Biochemist: Which surface does this nanobody cover on its target, the head-to-tail stopper from Caudoviricetes? Here are the sequences, each numbered sequentially rather than by an antibody scheme.

Target: MSGSMRLHNPGQFEQVFDTAGHVLAGGESRVVTETDDYTDTLISRGVILSSPAEPSLIARRKKTTPQAGTTEGN

Starting nanobody: QVQLQESGGGLVQPGGSLRLSCAASGDVSSINLMGWYRQSPGKQRELVATIISIGGKSHVYSVKGRFTISRENAKNAWYLQMNSLKPEDTGVYYCHAQSDFTPRSWGQGTQVTVSS

Computed backbone of the complex, before any changes:
């Protein structure tokens, strides 16, 4: 998994957010594992907002340990 | 706002082909995604194909390789070419458009019937 991200629709109207037709209702947030060019375009235009999906509080420790020594099984 | 009108549905034998058309009017320059959906009796509406225009570049996606979405040179019409049709493709086909920050627009639907 290349990392999850959280998408949020801050507007009033539902939006199709990828080419596969997935929908975010107004005010909805959803964790996704991949995006496509349309998703990326909506993010760049501010229609959909993105942030790291891993909870920032739990993930605060992250930079120092796992990625440096990870082989498999992780 | 965008107004959408489908046409081209009908009765066809299995293995046959149909070409659906979607005519758009109103603020058509603001559309960045056009899609075709279908709905079979008793089921939810499902995606069939999308075409997205980003920065002068088009991205096409289709759920089935037998279906191809395309855009007319006049820019106000989109098409769904459906080949090798099967009875499971029977349903009402809806054209759908999306612009940034606006409600999704839908056509009224066109019936496609594939009779064995």

Structural biologist: It covers a loop running from the target's Phe13 to Ala20, a helical stretch including Asp37, Tyr38 and Arg45, and the adjoining Gly46 and Val47. Every structure and every effect on binding here is computed, not measured.

Biochemist: Start with Asp100→Val in the nanobody's CDR3. The aspartate forms a salt bridge with target Arg45 and rests against Val47.

Structural biologist: Predicted affinity is lower than for the starting design. The candidate has no reliable pose, but valine cannot pair with arginine, which is the likely cost.

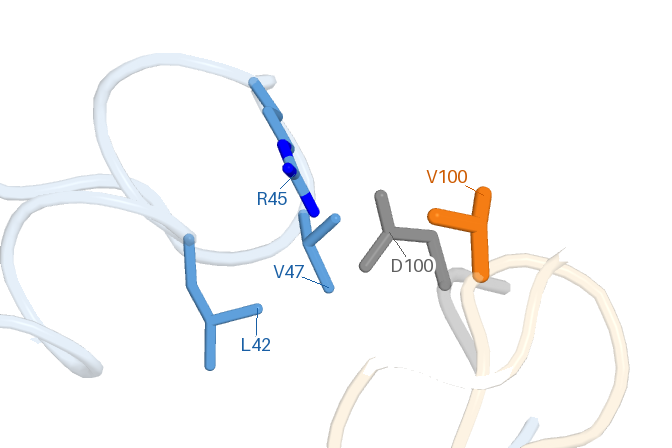
Asp100→Val overlaid on the earlier pose near target Arg45 and Val47, with the old side chain gray, the new one orange and target residues blue. Dashes in these pictures mark polar contacts in a single prediction; only those that persist from model to model count as bonds in the text.

Biochemist: What about Arg104→Lys? That arginine lies against the target's Glu14 and Val16, making a salt bridge to the glutamate.

Structural biologist: The swap is predicted to weaken binding. Its pose is uncertain, though lysine keeps the charge, so arginine's broad, flat tip may matter too.

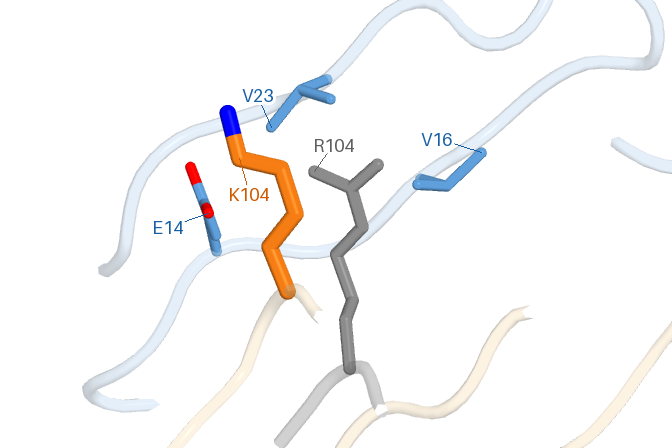
Arg104→Lys beside target Glu14, Val16 and Val23.

Biochemist: Phe101 sits on the target's Gly46 and Val47. How does Phe101→Thr fare?

Structural biologist: Predicted affinity drops. I can't place this candidate with confidence, but threonine probably covers less of that nonpolar patch than the ring does.

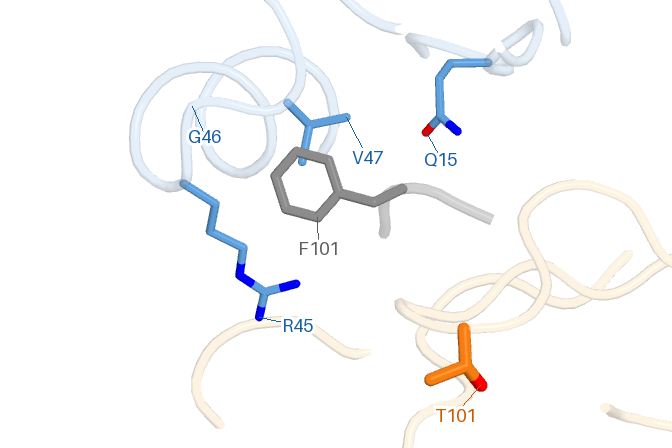
Phe101→Thr overlaid on the earlier pose near target Gly46 and Val47.

Biochemist: And Asp100→Ala, at the residue touching target Arg45 and Val47?

Structural biologist: It is predicted to weaken binding, again without a dependable pose. Alanine and valine differ in size yet both lose, which points toward the missing charge.

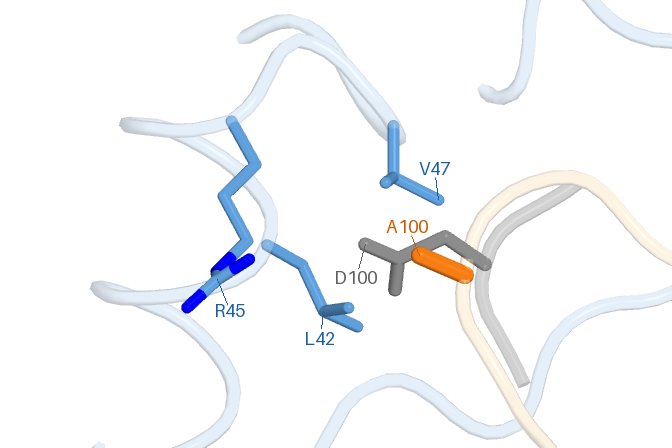
Asp100→Ala beside target Leu42, Arg45 and Val47.

Biochemist: In CDR1, Leu33 leans on the target's Tyr38. What does Leu33→Ile do?

Structural biologist: Predicted affinity is about unchanged, so leucine stays. The pose is unresolved, but a similarly sized hydrophobic side chain plausibly does the same job.

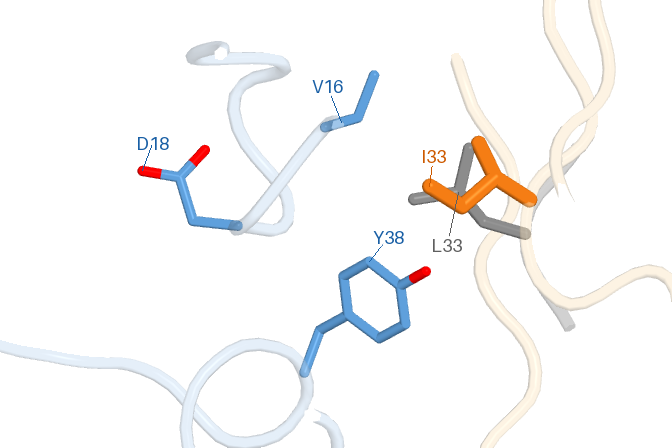
Leu33→Ile beside target Val16, Asp18 and Tyr38.

Biochemist: Its neighbor Asn32 touches target Tyr38 and hydrogen-bonds to it. What happens with Asn32→Thr?

Structural biologist: That is predicted to strengthen binding, making this the best design so far. Threonine keeps the hydrogen bond and adds no contact, so the gain isn't obvious from the interface. Its branched side chain might steady the loop.

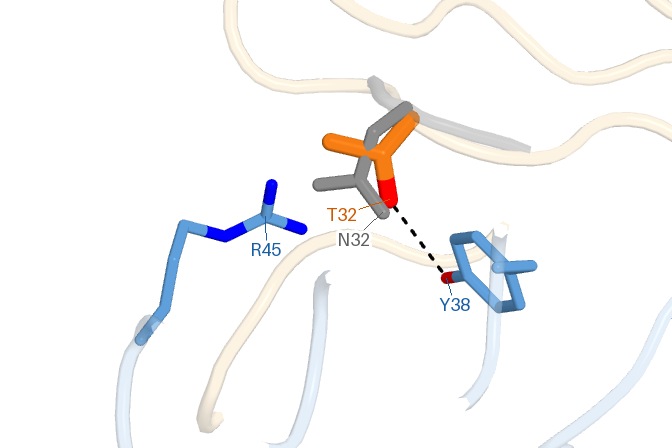
Asn32→Thr beside target Tyr38 and Arg45.

Biochemist: With Thr32 in place, consider Gln98→Tyr. The glutamine touches the target's Gln15 and Val16, and hydrogen-bonds to Tyr38 and the Val16 backbone.

Structural biologist: Predicted affinity is far lower. No trustworthy pose emerges, but a rigid ring probably cannot reproduce the way glutamine links the target's loop and helix.

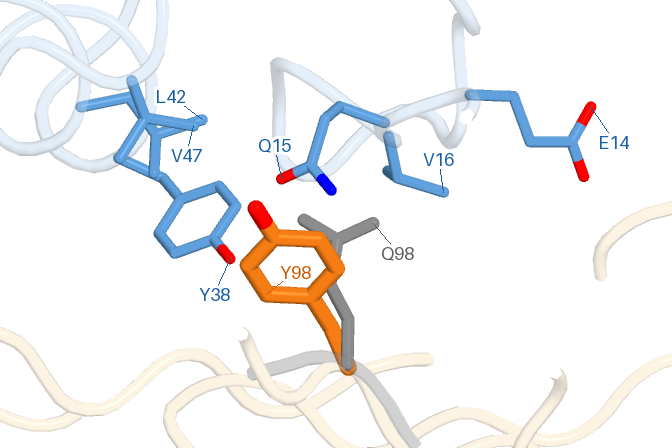
Gln98→Tyr overlaid on the earlier pose near target Gln15, Val16 and Tyr38.

Biochemist: Gly56, in CDR2, has no consistent contact with the target. What about Gly56→Arg?

Structural biologist: Predicted affinity is higher, and this becomes the best design so far. Arginine lies against target Asp37 and forms a salt bridge with it. That apparently outweighs the losses nearby, where the nanobody's Ile54 leaves Asp37, and its Ile52 and Tyr61 leave target Thr19.

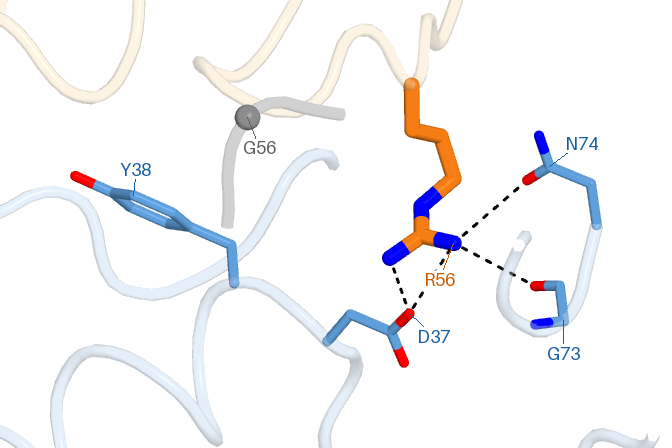
Gly56→Arg beside target Asp37 and Tyr38, with the old binder overlaid on the new pose.

Biochemist: Now that Thr32 and Arg56 are both present, how does Asp100→Val fare? The aspartate still meets target Arg45 and Val47.

Structural biologist: Here it is predicted to weaken binding greatly. Valine keeps the Val47 contact but loses the salt bridge, the likely main cost. The target's Gln15 also trades a hydrogen bond with the nanobody's Thr102 backbone for one with its Gln98.

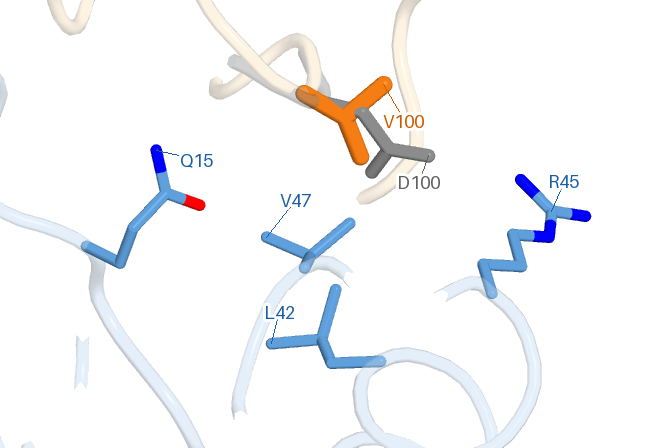
Asp100→Val beside target Gln15, Arg45 and Val47.

Biochemist: Back in CDR2, Ser58 touches the target's Thr19. What does Ser58→Arg give?

Structural biologist: Higher predicted affinity, so Arg58 joins Thr32 and Arg56 in the best design so far. It spans target Thr19 and Ala20, and its long side chain probably covers that loop better. Target Asp36 is nearby and might favor a positive charge, though no salt bridge appears.

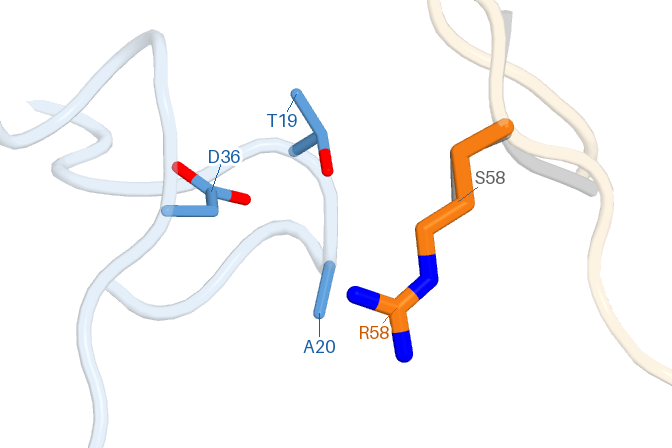
Ser58→Arg beside target Thr19, Ala20 and Asp36.

Biochemist: Gln98→Asn shortens the side chain that contacts the target's Gln15, Val16 and Tyr38. What follows?

Structural biologist: Predicted affinity falls sharply. Asparagine keeps the hydrogen bonds and adds one to target Gln15, but no longer nestles against that residue, and the nanobody's Thr102 loses its backbone bond there. Its Leu33 and Thr50 gain contacts with target Val16 and Thr19. Taken with the tyrosine result, this suggests glutamine's length and shape both matter.

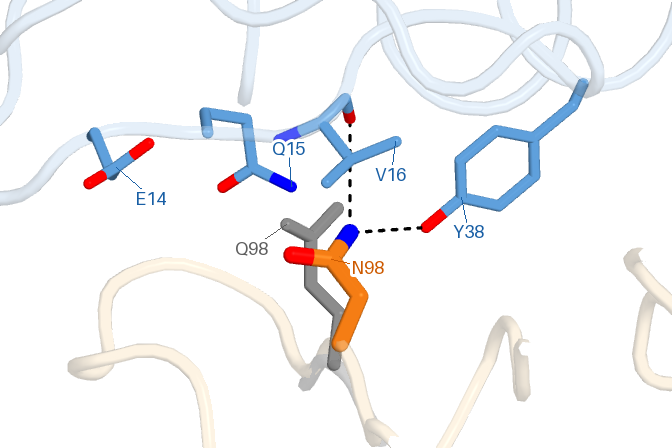
Gln98→Asn beside target Gln15, Val16 and Tyr38.

Biochemist: Arg58→Asp reverses the charge lying over target Thr19 and Ala20. How does that compare?

Structural biologist: It is predicted to weaken binding. Aspartate makes no lasting contact, the nanobody's Arg56 parts from target Asp37, and its Thr50 loses a hydrogen bond to the Thr19 backbone. Despite new contacts elsewhere, a short, negative side chain seems poorly suited to this acidic neighborhood.

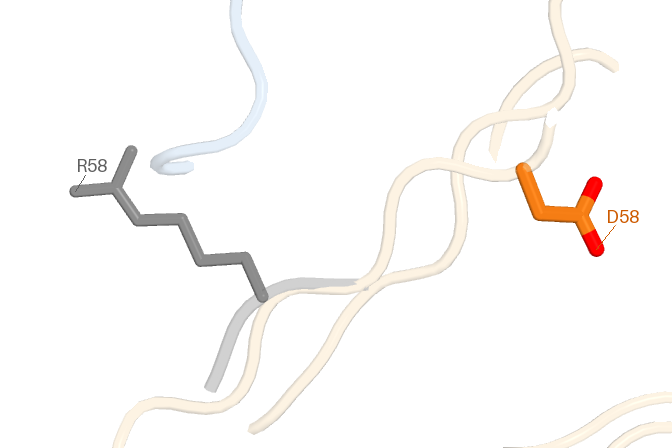
Arg58→Asp, with the old binder overlaid on the new pose.

Biochemist: Pro103 rests on the target's Phe13. What about Pro103→Tyr?

Structural biologist: Predicted affinity is lower. Tyrosine finds no stable partner, and the nanobody's Arg56 fits less closely against target Asp37. Proline often sits well on aromatic rings, and it may also hold CDR3 in shape.

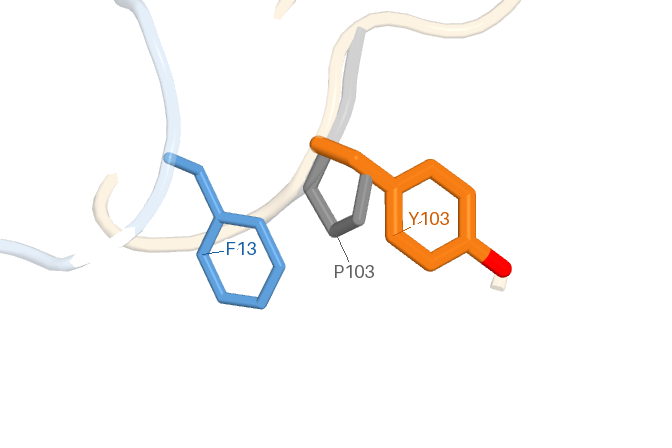
Pro103→Tyr near target Phe13, with the old binder overlaid on the new pose.

Biochemist: Asp100→Asn keeps the shape of the residue meeting target Arg45 and Val47, but removes its charge. What is the outcome?

Structural biologist: This candidate has lower predicted affinity. Asparagine still touches Val47, and the nanobody's Phe101 picks up target Gly46, but the salt bridge is gone. Since size barely changes, this is the clearest sign that the charge itself matters.

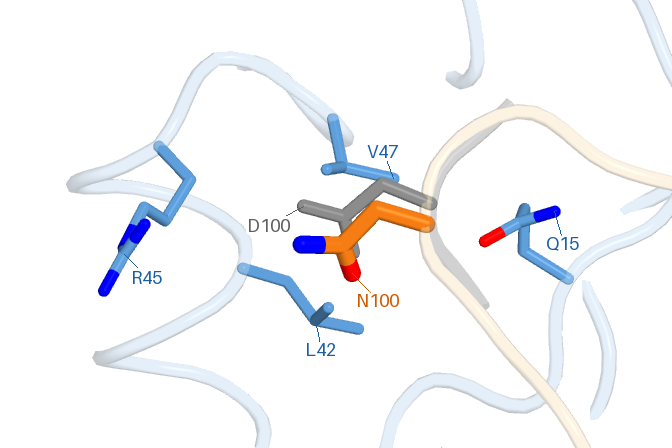
Asp100→Asn beside target Leu42, Arg45 and Val47.

Biochemist: And Arg58→Trp, at the position covering the target's Thr19 and Ala20?

Structural biologist: The swap is predicted to weaken binding. Tryptophan covers the same residues, but the nanobody's Gln98 and Thr102 lose hydrogen bonds to target Tyr38 and Gln15, respectively. Coverage alone seems insufficient, so arginine's flexibility or charge may contribute.

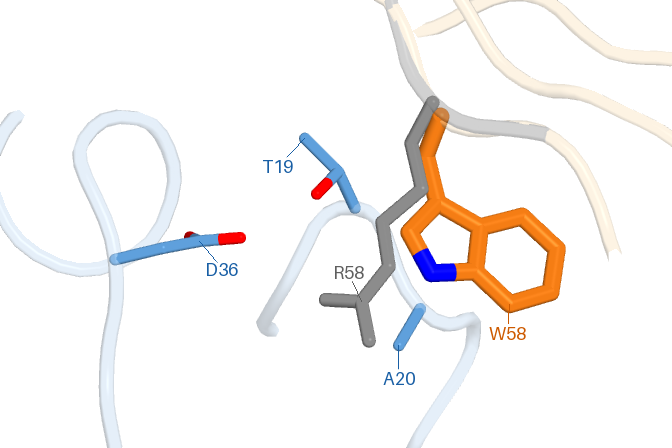
Arg58→Trp beside target Thr19, Ala20 and Asp36.

Biochemist: What does Leu33→Tyr do where leucine meets the target's Tyr38?

Structural biologist: Predicted affinity is much lower. The ring touches target Val16 as well as Tyr38, and the nanobody's Phe101 gains target Gly46, while its Arg56 sits less snugly on Asp37. Those contacts hardly explain so large a drop, but the site may be too tight for tyrosine.

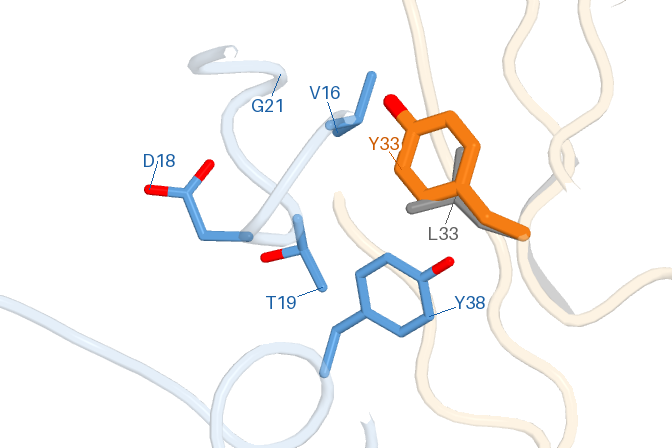
Leu33→Tyr beside target Val16, Asp18 and Tyr38.

Biochemist: Leu33→Asn puts a polar group at that same Tyr38 contact. How does it fare?

Structural biologist: It is predicted to weaken binding substantially. Asparagine touches target Val16 and Tyr38 and even hydrogen-bonds to the latter. The nanobody's Ile54 gains contacts along the target helix, but its Leu47, Thr50 and Arg56 lose some. With isoleucine tolerated earlier, I infer that this position prefers a medium-sized hydrophobic side chain.

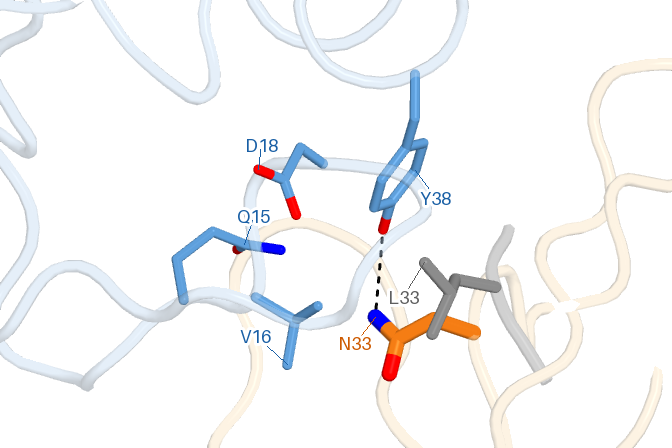
Leu33→Asn beside target Val16, Asp18 and Tyr38.

Biochemist: Ser99 only grazes the target's Gln15. What about Ser99→Glu?

Structural biologist: Predicted affinity declines. Glutamate hardly reaches Gln15 either, and the only other change is a new contact between the nanobody's Thr50 and target Thr19. The contacts leave this result unexplained.

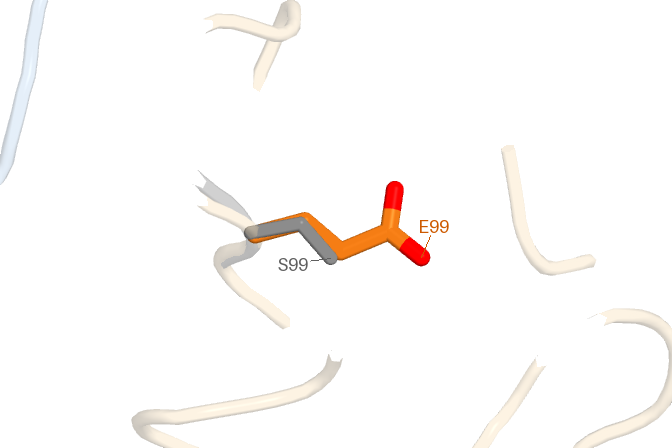
Ser99→Glu in the nanobody.

Biochemist: Arg56 lies against target Asp37 in a salt bridge. What happens with Arg56→Asp?

Structural biologist: That swap is predicted to weaken binding. Aspartate makes no persistent contact, and the nanobody's Arg58 comes off target Thr19 and Ala20, although its Tyr61 and Phe101 gain contacts. Replacing an attraction to Asp37 with a like charge is the probable cause.

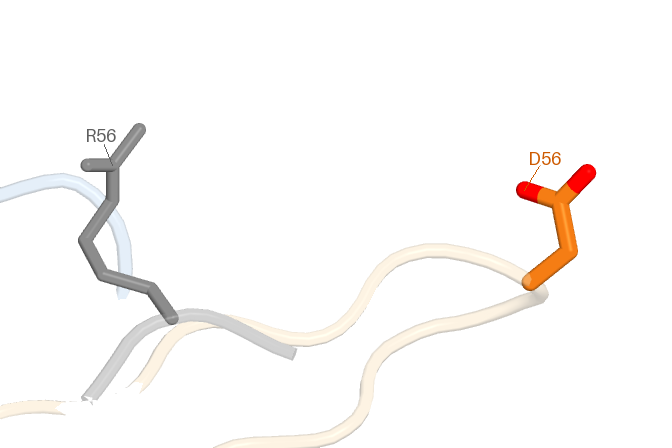
Arg56→Asp, with the old binder overlaid on the new pose.

Biochemist: Which design comes out best overall?

Structural biologist: The one carrying Asn32→Thr, Gly56→Arg and Ser58→Arg. Its predicted affinity is far higher than the starting nanobody's, and its interface is modelled with confidence.

Final nanobody: QVQLQESGGGLVQPGGSLRLSCAASGDVSSITLMGWYRQSPGKQRELVATIISIGRKRHVYSVKGRFTISRENAKNAWYLQMNSLKPEDTGVYYCHAQSDFTPRSWGQGTQVTVSS

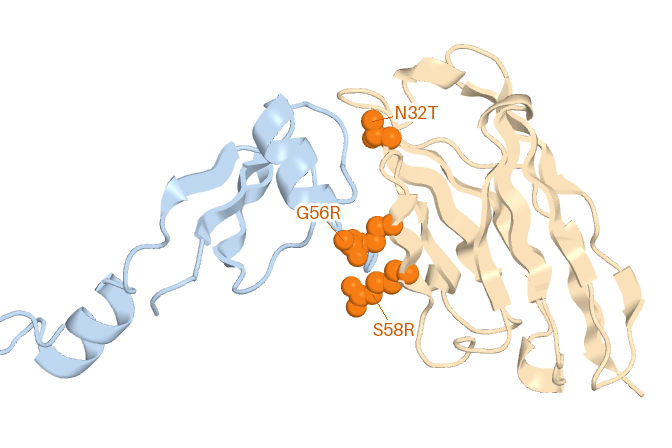
The final complex, with the target pale blue, the binder pale orange and side chains that differ from the start as orange spheres.

Biochemist: So what does this target want from a binder?

Structural biologist: The predictions favor matching its charges, with the nanobody's Asp100 facing target Arg45, Arg104 facing Glu14, and Arg56 facing Asp37. At the target's Tyr38, they favor threonine at nanobody position 32, leucine or isoleucine at 33, and glutamine at 98, which also reaches the backbone of target Val16. The nonpolar contacts suit Phe101 on target Val47 and Pro103 on target Phe13, while long, flexible Arg58 covers target Thr19 and Ala20.

They argue against neutralizing nanobody position 100, putting acids at 56, 58 or 99, or placing large rings at 33, 58, 98 or 103. Even conservative swaps, such as lysine at 104 or asparagine at 98, lower predicted affinity, and an extra hydrogen bond need not make up for a side chain that fits less well.